User: The target is the centromere protein C-like protein from Bifurcata, possibly a single domain of it: MYSFSAFVTDCVSSSNSHLLFISDDTVSIYKHLNTPFFSAGKLILKPLKEKGFQYSHTDTLVYHISCGKLLLTLYDQCYRLTAGDYFFIPPGNVYNIRNLLNKECVVFFTQMKGSRSENS

The starting binder is a nanobody: QVQLVESGGGLVQPRGSLRLSCAASGFTVSDVDMSWYRQAPGKEREMVSTIYAVGGITNYSDSVKGRFTISRDNAKNTVYLHMNSLKPEDTAVYYCNADTLISPPWGQGTQVTVSS

Backbone model:
Amino acid sequence: MYSFSAFVTDCVSSSNSHLLFISDDTVSIYKHLNTPFFSAGKLILKPLKEKGFQYSHTDTLVYHISCGKLLLTLYDQCYRLTAGDYFFIPPGNVYNIRNLLNKECVVFFTQMKGSRSENS
Amino acid sequence: QVQLVESGGGLVQPRGSLRLSCAASGFTVSDVDMSWYRQAPGKEREMVSTIYAVGGITNYSDSVKGRFTISRDNAKNTVYLHMNSLKPEDTAVYYCNADTLISPPWGQGTQVTVSS
């Protein structure tokens, strides 16, 4: 576990100061907060694109749609979601999100990183 | 497109050593939490080790602590699992993955077999 003093300078983030985590022709992902226990940020799906099927392994992912409409495929079920909606992906699940609009879809996320083994 | 390719598995005698490799493309390994998992026949897939992007912190399951070491080589964009003091219980298919936000479903893995 990090000591509280080691965390203090990393507790606050502004959108101006955070690194683009990944960007390609379908998605841009920004991690605004990132620690060994969790991350939080935003995901921007480009018009009519989809993230592709992903596997959550040991993490829980909580998503909040800030703007747009998307189709969530969680295992074999589909959900049409819009701005203001929340959803989460429990550990060990396959999912996909697809942008249903010909404009950017912005989704905020919190990634709760899975089980921590002691290492020191 | 994110790709992860595991290699380095094989047959080894007890107390032997192996180094597994996970070659990554589509992202930089030092920016991403990277993990090794394994699945033995008839068992559920289990976490073996993680190296976090933040601070290079490492975690190990209790069953491998002190015997396995996870590391990365940024020049080769590759993550390693250095396995020492191997036991028959370590026999499994080993898989690497990246941060859940970008990692694809499980690939083929690399088979490690420890037999006397």
């Amino acid at each position: 576990m990090y000591s509280f003093s080691a965390f203090v300078t990393d507790c606050v983030s502004s959108s101006n100061s955070h690194l683009l985590f990944i960007s390609d022709d379908t998605v841009s992902i920004y991690k605004h907060l990132n620690t060994p226990f969790f991350s939080a940020g935003k995901l921007i799906l480009k018009p009519l694109k989809e993230k592709g099927f992903q596997y959550s392994h040991t993490d829980t992912l909580v998503y909040h749609i800030s703007c747009g409409k998307l189709l969530l495929t969680l295992y074999d079920q589909c959900y049409r979601l819009t701005a203001g909606d929340y959803f989460f992906i429990p550990p060990g699940n396959v999912y996909n999100i697809r942008n249903l609009l010909n404009k950017e879809c912005v989704v905020f996320f919190t990634q709760m990183k899975g089980s921590r083994s002691e290492n020191s | 497109q994110v790709q992860l390719v595991e290699s380095g598995g094989g047959l080894v005698q007890p107390r032997g050593s192996l180094r597994l490799s996970c070659a990554a493309s589509g992202f930089t390994v030092s920016d991403v939490d990277m993990s090794w998992y394994r699945q033995a026949p008839g068992k559920e897939r289990e976490m073996v080790s993680t190296i976090y992007a933040v601070g290079g912190i490492t975690n190990y399951s209790d069953s491998v602590k002190g015997r396995f070491t996870i590391s990365r080589d940024n020049a080769k964009n590759t993550v390693y699992l250095h396995m020492n003091s191997l036991k028959p219980e370590d026999t499994a298919v080993y898989y690497c993955n990246a941060d859940t936000l970008i990692s694809p479903p499980w690939g083929q893995g690399t088979q490690v077999t420890v037999s006397s």

Where does it sit?

Expert: Mostly against the target's strands. CDR3 covers target Phe21, Ile22, Ile29 and Phe109, while CDR2 meets target Asn34 and Pro36. Binder Asp33 and Asp99 pair with target Lys113 and Lys31, respectively. Numbering is sequential along each chain, with no antibody scheme. All structures and effects here are computed, not measured, and rest on a model's assessment of the interface.

User: What does Tyr52Arg + Ile57Tyr do to the binder?

Expert: The model finds it about as likely to bind, so the start remains the incumbent. In CDR2, Arg52 trades contact with target Pro36 for a hydrogen bond to target Ser115, while Tyr57 still covers that proline.

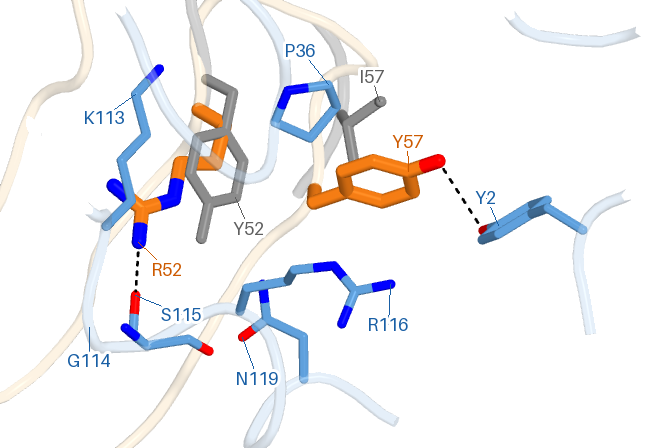
Tyr52Arg + Ile57Tyr, with old side chains gray, new ones orange, and target residues including Pro36 and Ser115 blue. Throughout, dashed lines are the polar contacts of just the one model drawn; the description keeps to bonds found in a majority of the models.

User: And Thr28Gln + Asp31Ile?

Expert: This mutant is more likely to bind, by the model, and becomes the incumbent. In CDR1, Ile31 rests against target Phe21, which aspartate only grazes, and position 28 makes no lasting contact either way. A nonpolar side chain plausibly suits the ring, but the pose also shifts, costing binder Asp99 its salt bridge, so the cause is uncertain.

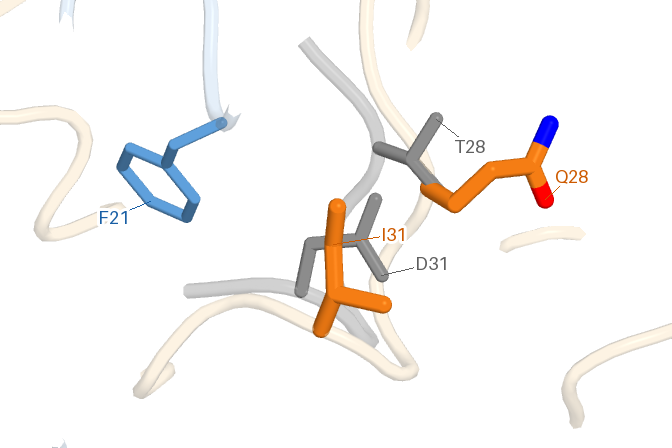
Thr28Gln + Asp31Ile with target Phe21.

User: What about Asn59Leu + Pro105Glu?

Expert: The predicted chance of binding is essentially unchanged, and the incumbent stays. Leu59 in CDR2 keeps contact with target Arg116 but not Ser117. Neither residue at CDR3 position 105 steadily engages the target.

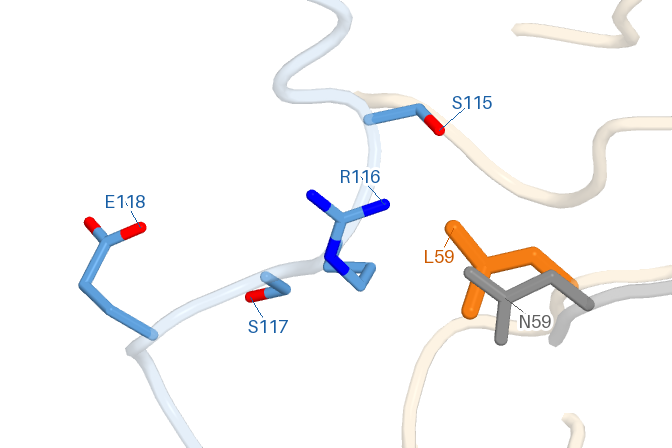
Asn59Leu with target Arg116 and Ser117.

User: Ile57Val + Ser103Thr?

Expert: Binding is about equally likely in the model, so neither is kept. Val57 sits more snugly on target Pro36, while Thr103 in CDR3 loses a backbone hydrogen bond to target Gln54. The two effects may cancel.

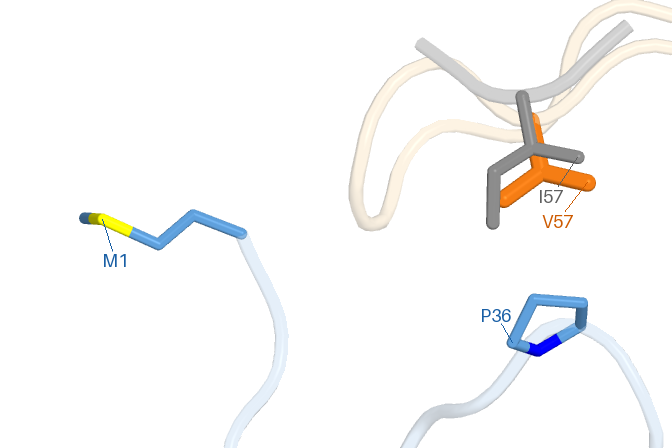
Ile57Val with target Met1 and Pro36.

User: How does Tyr52Trp + Ile57Phe + Leu101Asp + Ile102His fare?

Expert: It is far less likely to bind, by the model, which cannot place it reliably. In the incumbent, Leu101 and Ile102 cover target Ile22, Val27, Ile29 and Phe109. Burying aspartate there is probably costly, though the larger CDR2 rings near target Pro36 may contribute.

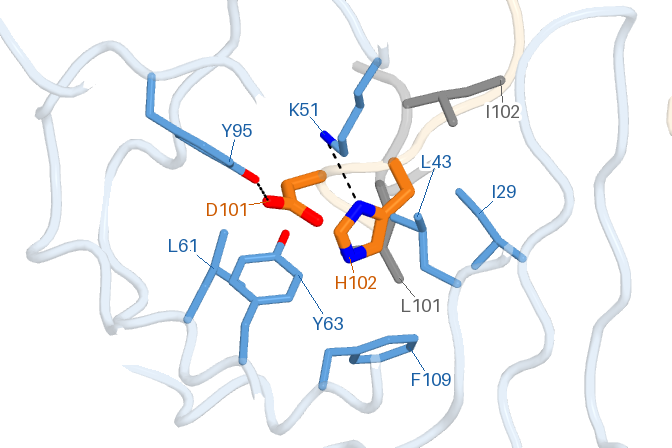
Leu101Asp + Ile102His with target Ile29, Lys51 and Phe109.

User: Tyr52Gly + Val54Tyr?

Expert: Predicted binding becomes much less likely, with no dependable pose. Glycine removes the ring lying against target Pro36 and Arg116, and tyrosine adds bulk where valine meets target Asn34. Either could unsettle CDR2.

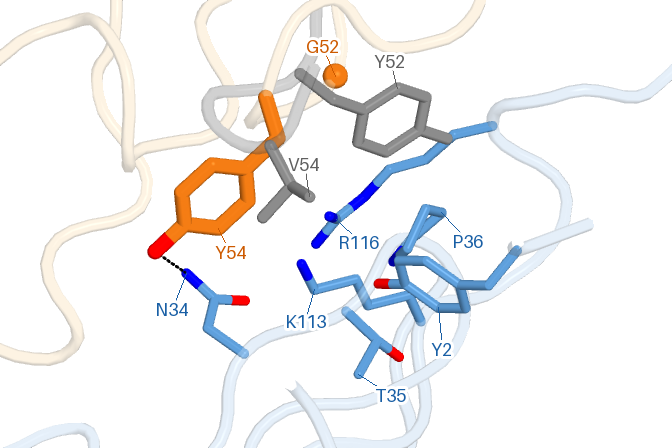
Tyr52Gly + Val54Tyr with target Asn34, Pro36 and Arg116.

User: What happens with Ile31Gly + Val54Thr + Ile102Arg + Pro105Glu?

Expert: The model rates it more likely to bind, and all four substitutions enter the incumbent. Arg102 keeps isoleucine's contacts with target Ile22, Val27 and Ile29, adding a salt bridge to target Asp24 and hydrogen bonds to target Thr26 and the Lys51 backbone. Its hydrocarbon stem and charged tip seem suited to a greasy patch with a polar rim.

Gly31 gives up target Phe21 for a backbone hydrogen bond to target Asn34. Thr54 bonds to that asparagine's backbone, which valine's side chain cannot do, and Glu105 just brushes target His57. No substitution can be credited alone.

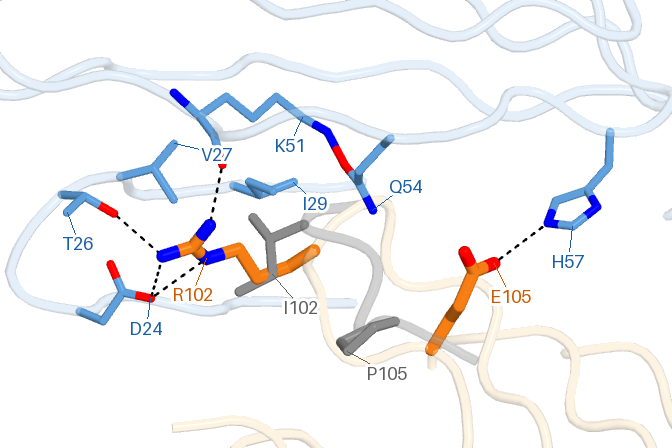
Ile102Arg + Pro105Glu with target Asp24, Thr26, Lys51 and His57.

User: Val32Ser + Thr54Asp?

Expert: This one is predicted to be far less likely to bind than the incumbent. Ser32 in CDR1 loses valine's contact with target Leu20, and Asp54 loses the bond to the target Asn34 backbone. Aspartate lacks threonine's hydroxyl donor, which may matter, and neither new residue finds a steady partner.

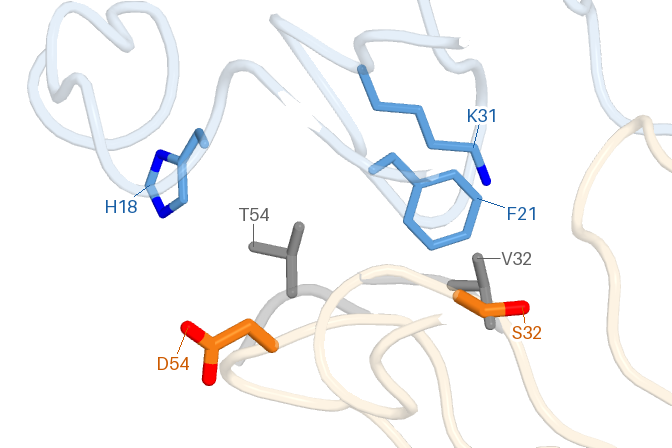
Val32Ser + Thr54Asp with target His18, Phe21 and Lys31, the old binder laid onto the new pose.

User: Gly26Ile + Thr50Trp + Thr100Trp + Glu105Tyr?

Expert: The modelled likelihood of binding falls sharply, and the placement is uncertain. The incumbent's Thr100 lies against target Ile22, while the other three only skim the surface. Every substitution adds bulk, so crowding is a possible cause.

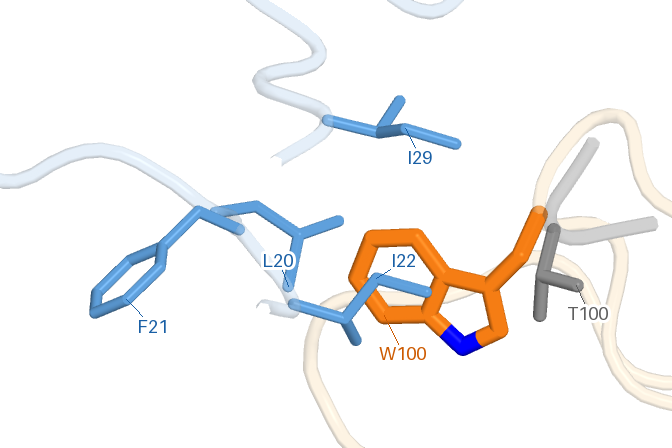
Thr100Trp with target Leu20, Phe21, Ile22 and Ile29.

User: And Val32Thr + Asp33Glu + Tyr52Ala + Thr54Ile?

Expert: It is much less likely to bind, according to the model, and has no trustworthy pose. It removes the ring on target Pro36 and the hydroxyl by target Asn34, adds polarity beside target Leu20, and lengthens the acid paired with target Lys113 and Arg116. These effects cannot be separated.

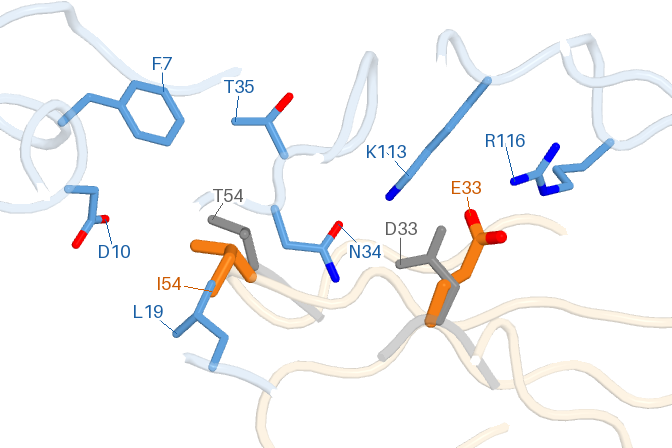
Asp33Glu + Thr54Ile laid onto the earlier pose, with target Asn34, Lys113 and Arg116.

User: Gly31Leu + Tyr52Trp?

Expert: By the model, it is less likely to bind. Trp52 keeps tyrosine's partners, reaches target Ser117 and bonds to the target Pro36 backbone. However, Leu31 loses the backbone bond to target Asn34, and binder Phe27 leaves target Leu20. The CDR1 losses may outweigh the added contacts.

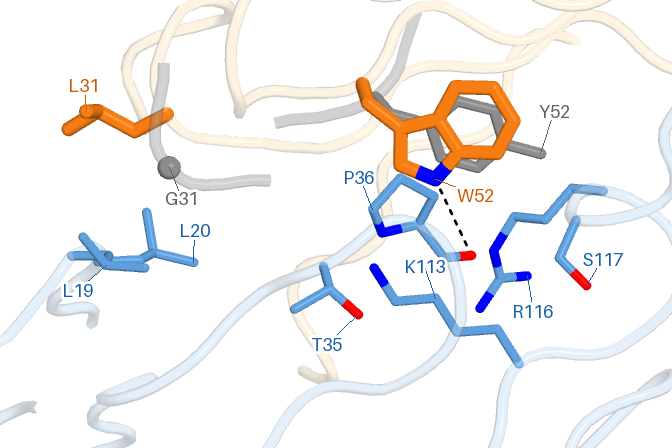
Gly31Leu + Tyr52Trp with target Leu20, Pro36, Arg116 and Ser117.

User: What of Leu101Asn + Arg102Ile?

Expert: Binding is far less likely in the prediction, with no clear placement. Isoleucine cannot make arginine's polar side-chain bonds, and asparagine puts an amide where leucine meets target Lys31 and Phe109. Earlier incumbents accommodate Ile102, which casts suspicion on Asn101 without isolating it.

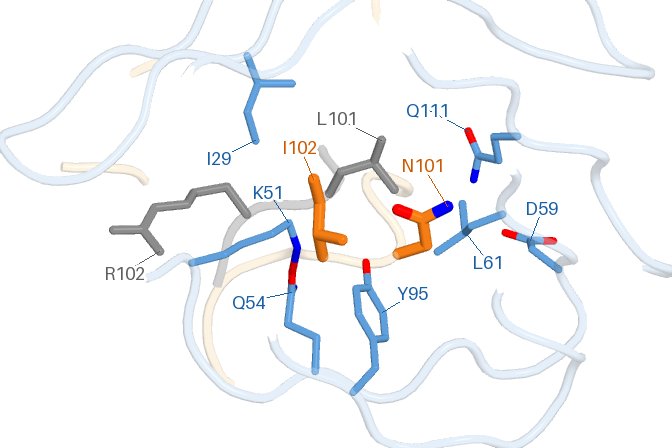
Leu101Asn + Arg102Ile laid onto the earlier pose, with target Ile29, Lys51 and Gln111.

User: Gly31Asp + Arg102Phe?

Expert: The model makes this mutant much less likely to bind. The pose shifts, and Phe102 lies among target Ile29, Leu43, Lys51 and Gln54, without arginine's links to target Asp24 and Thr26. Asp31 loses the bond to target Asn34. The ring's contacts apparently fail to make up for these losses.

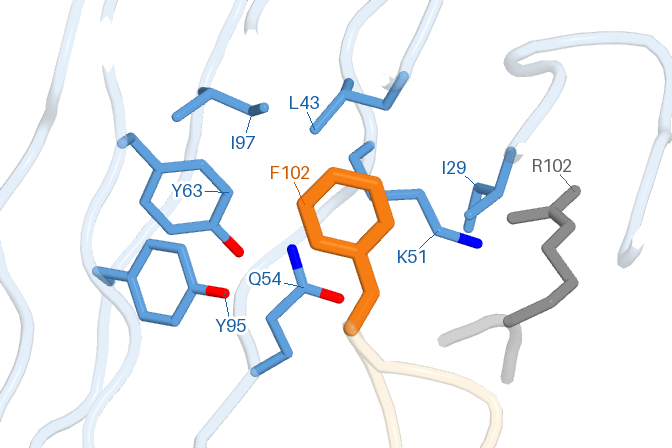
Arg102Phe with target Ile29, Leu43, Lys51 and Gln54, the old binder laid onto the new pose.

User: Asp33Ser + Tyr52Phe + Ile57Met + Asn59Tyr?

Expert: Its computed chance of binding is far lower, and no reliable pose emerges. Serine removes the charge facing target Lys113 and Arg116, a plausible cost. The three CDR2 substitutions also alter residues that meet target Tyr2, Pro36 and Arg116.

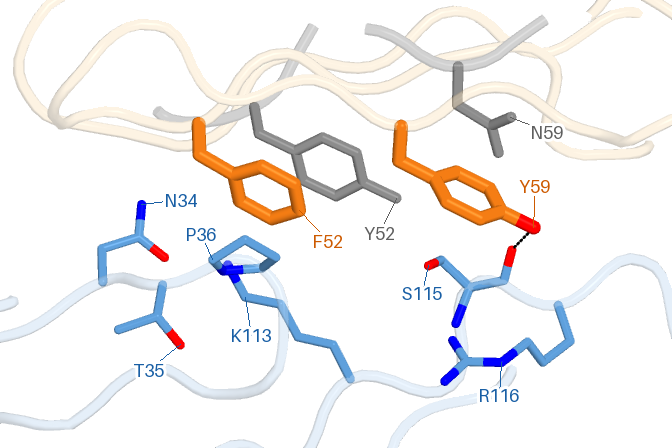
Tyr52Phe + Asn59Tyr with target Pro36, Lys113 and Arg116.

User: How about Tyr52Gly + Ile57Leu + Thr100Ser + Ser103His?

Expert: The model judges it far less likely to bind and cannot settle its position. Gly52 and Ser100 offer less surface to target Pro36 and Ile22, respectively. Leu57 changes shape beside target Tyr2, and His103 adds bulk near target Phe53. Lost packing is one possible explanation.

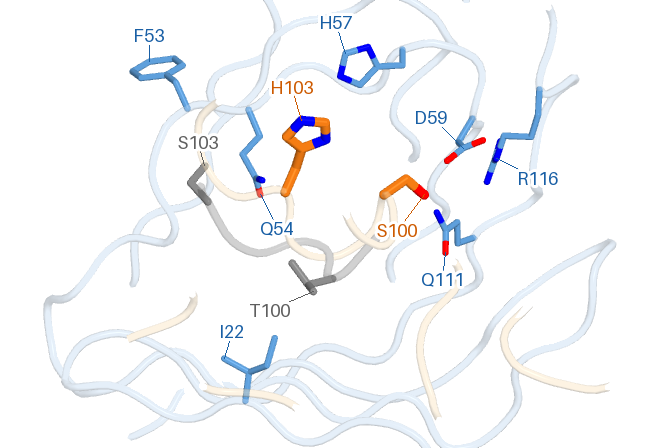
Thr100Ser + Ser103His laid onto the earlier pose, with target Ile22, Phe53 and Gln54.

User: Val32Asp + Asn97Lys?

Expert: This pair makes binding more likely, by the model, and joins the incumbent. Asp32 exchanges contact with target Leu20 for a salt bridge to target Lys31. Lys97 in CDR3 reaches target His57, where asparagine has no steady contact, and binder Trp106 regains that histidine. Unlike serine at position 32, aspartate finds a new partner, which may help, although Lys97 could share the credit.

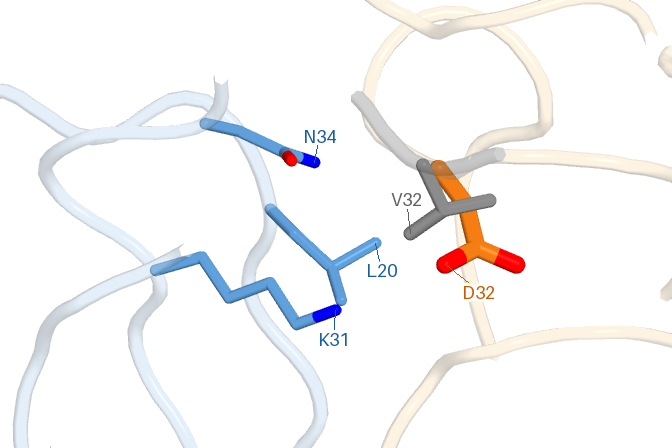
Val32Asp with target Leu20, Lys31 and Asn34.

User: Asp33Asn + Tyr52Gln?

Expert: Against the new incumbent, predicted binding is much less likely. Asn33 replaces the salt bridge to target Lys113 with hydrogen bonds to target Asn34 and the Thr35 backbone. Gln52 still touches target Pro36, but the pose shifts and binder Thr54 loses its hydrogen bond. The charge at 33 may help hold the loops in register.

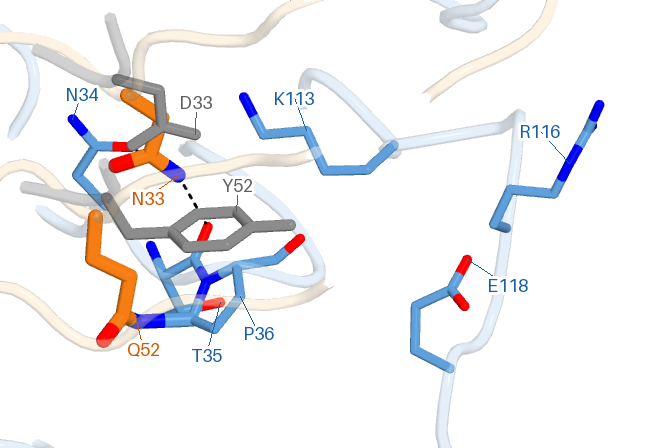
Asp33Asn + Tyr52Gln with target Asn34, Thr35, Pro36 and Lys113.

User: And Asp33Asn + Tyr52Gly?

Expert: It too is far less likely to bind in the model, this time without a credible pose. Both the charge facing target Lys113 and the ring on target Pro36 are gone.

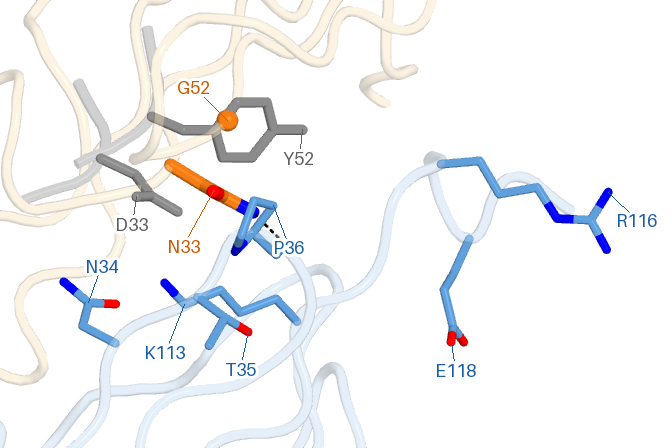
Asp33Asn + Tyr52Gly with target Pro36 and Lys113.

User: Gln28Ala + Asp33Glu + Tyr52Arg + Leu101Asp?

Expert: The predicted likelihood of binding drops steeply, and the pose is unresolved. Gln28 only grazes target Leu20, but the other three hold target Lys113, Pro36 and Phe109, respectively. A charge replacing leucine is again suspect, as is the longer acid at 33.

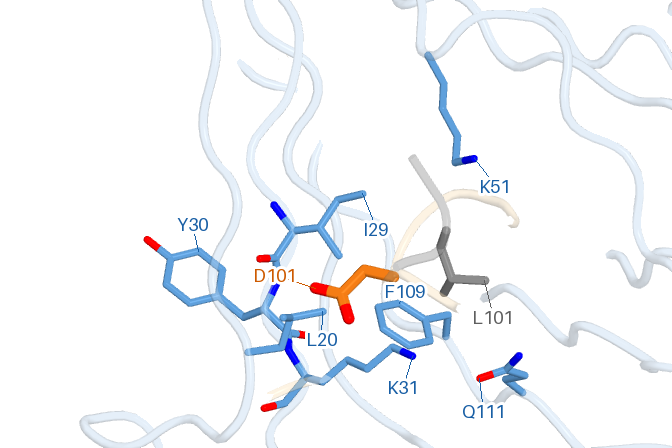
Leu101Asp laid onto the earlier pose, with target Lys31, Lys51 and Phe109.

User: Which design comes out best overall?

Expert: The incumbent carrying Thr28Gln + Asp31Gly + Val32Asp + Val54Thr + Asn97Lys + Ile102Arg + Pro105Glu relative to the start. The model places it confidently and finds it far more likely to bind than the starting nanobody.

Its sequence is: QVQLVESGGGLVQPRGSLRLSCAASGFQVSGDDMSWYRQAPGKEREMVSTIYATGGITNYSDSVKGRFTISRDNAKNTVYLHMNSLKPEDTAVYYCKADTLRSPEWGQGTQVTVSS

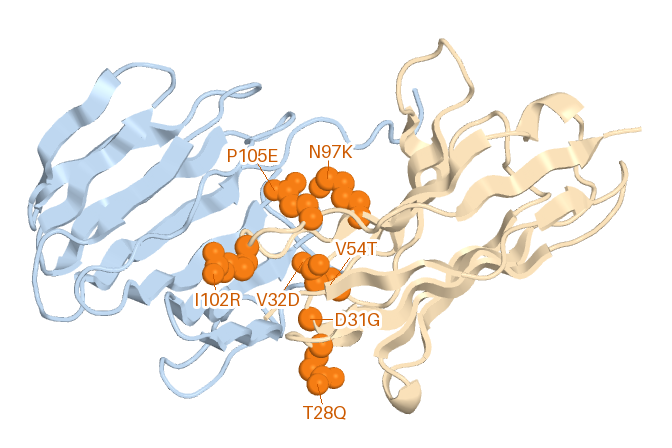
The whole final complex, with the target pale blue, the binder pale orange and side chains that differ from the start as orange spheres.

User: What does this target want from a binder?

Expert: The predictions favor nonpolar contact bordered by matched charges. In CDR3, that means leucine at 101 against target Phe109, and arginine at 102 reaching across target Ile22 and Val27 to Asp24. Binder Thr100 covers target Leu20 and Ile22, while binder Lys97, Glu105 and Trp106 gather at target His57.

They also favor aspartates at binder positions 32, 33 and 99, facing the target's basic Lys31, Lys113 and Arg116. Glycine at 31 and threonine at 54 supply hydrogen bonds to target Asn34, and binder Tyr52 covers target Pro36, although arginine at 52 is tolerated in the starting design alongside Tyr57.

They disfavor mutants that make 101 polar, replace Asp33, Thr54 or Arg102, shrink 52 to glycine or alanine, or add several bulky residues at once. Every mutant combines substitutions, and Asp33 never changes without Tyr52, so each single-position preference remains an inference.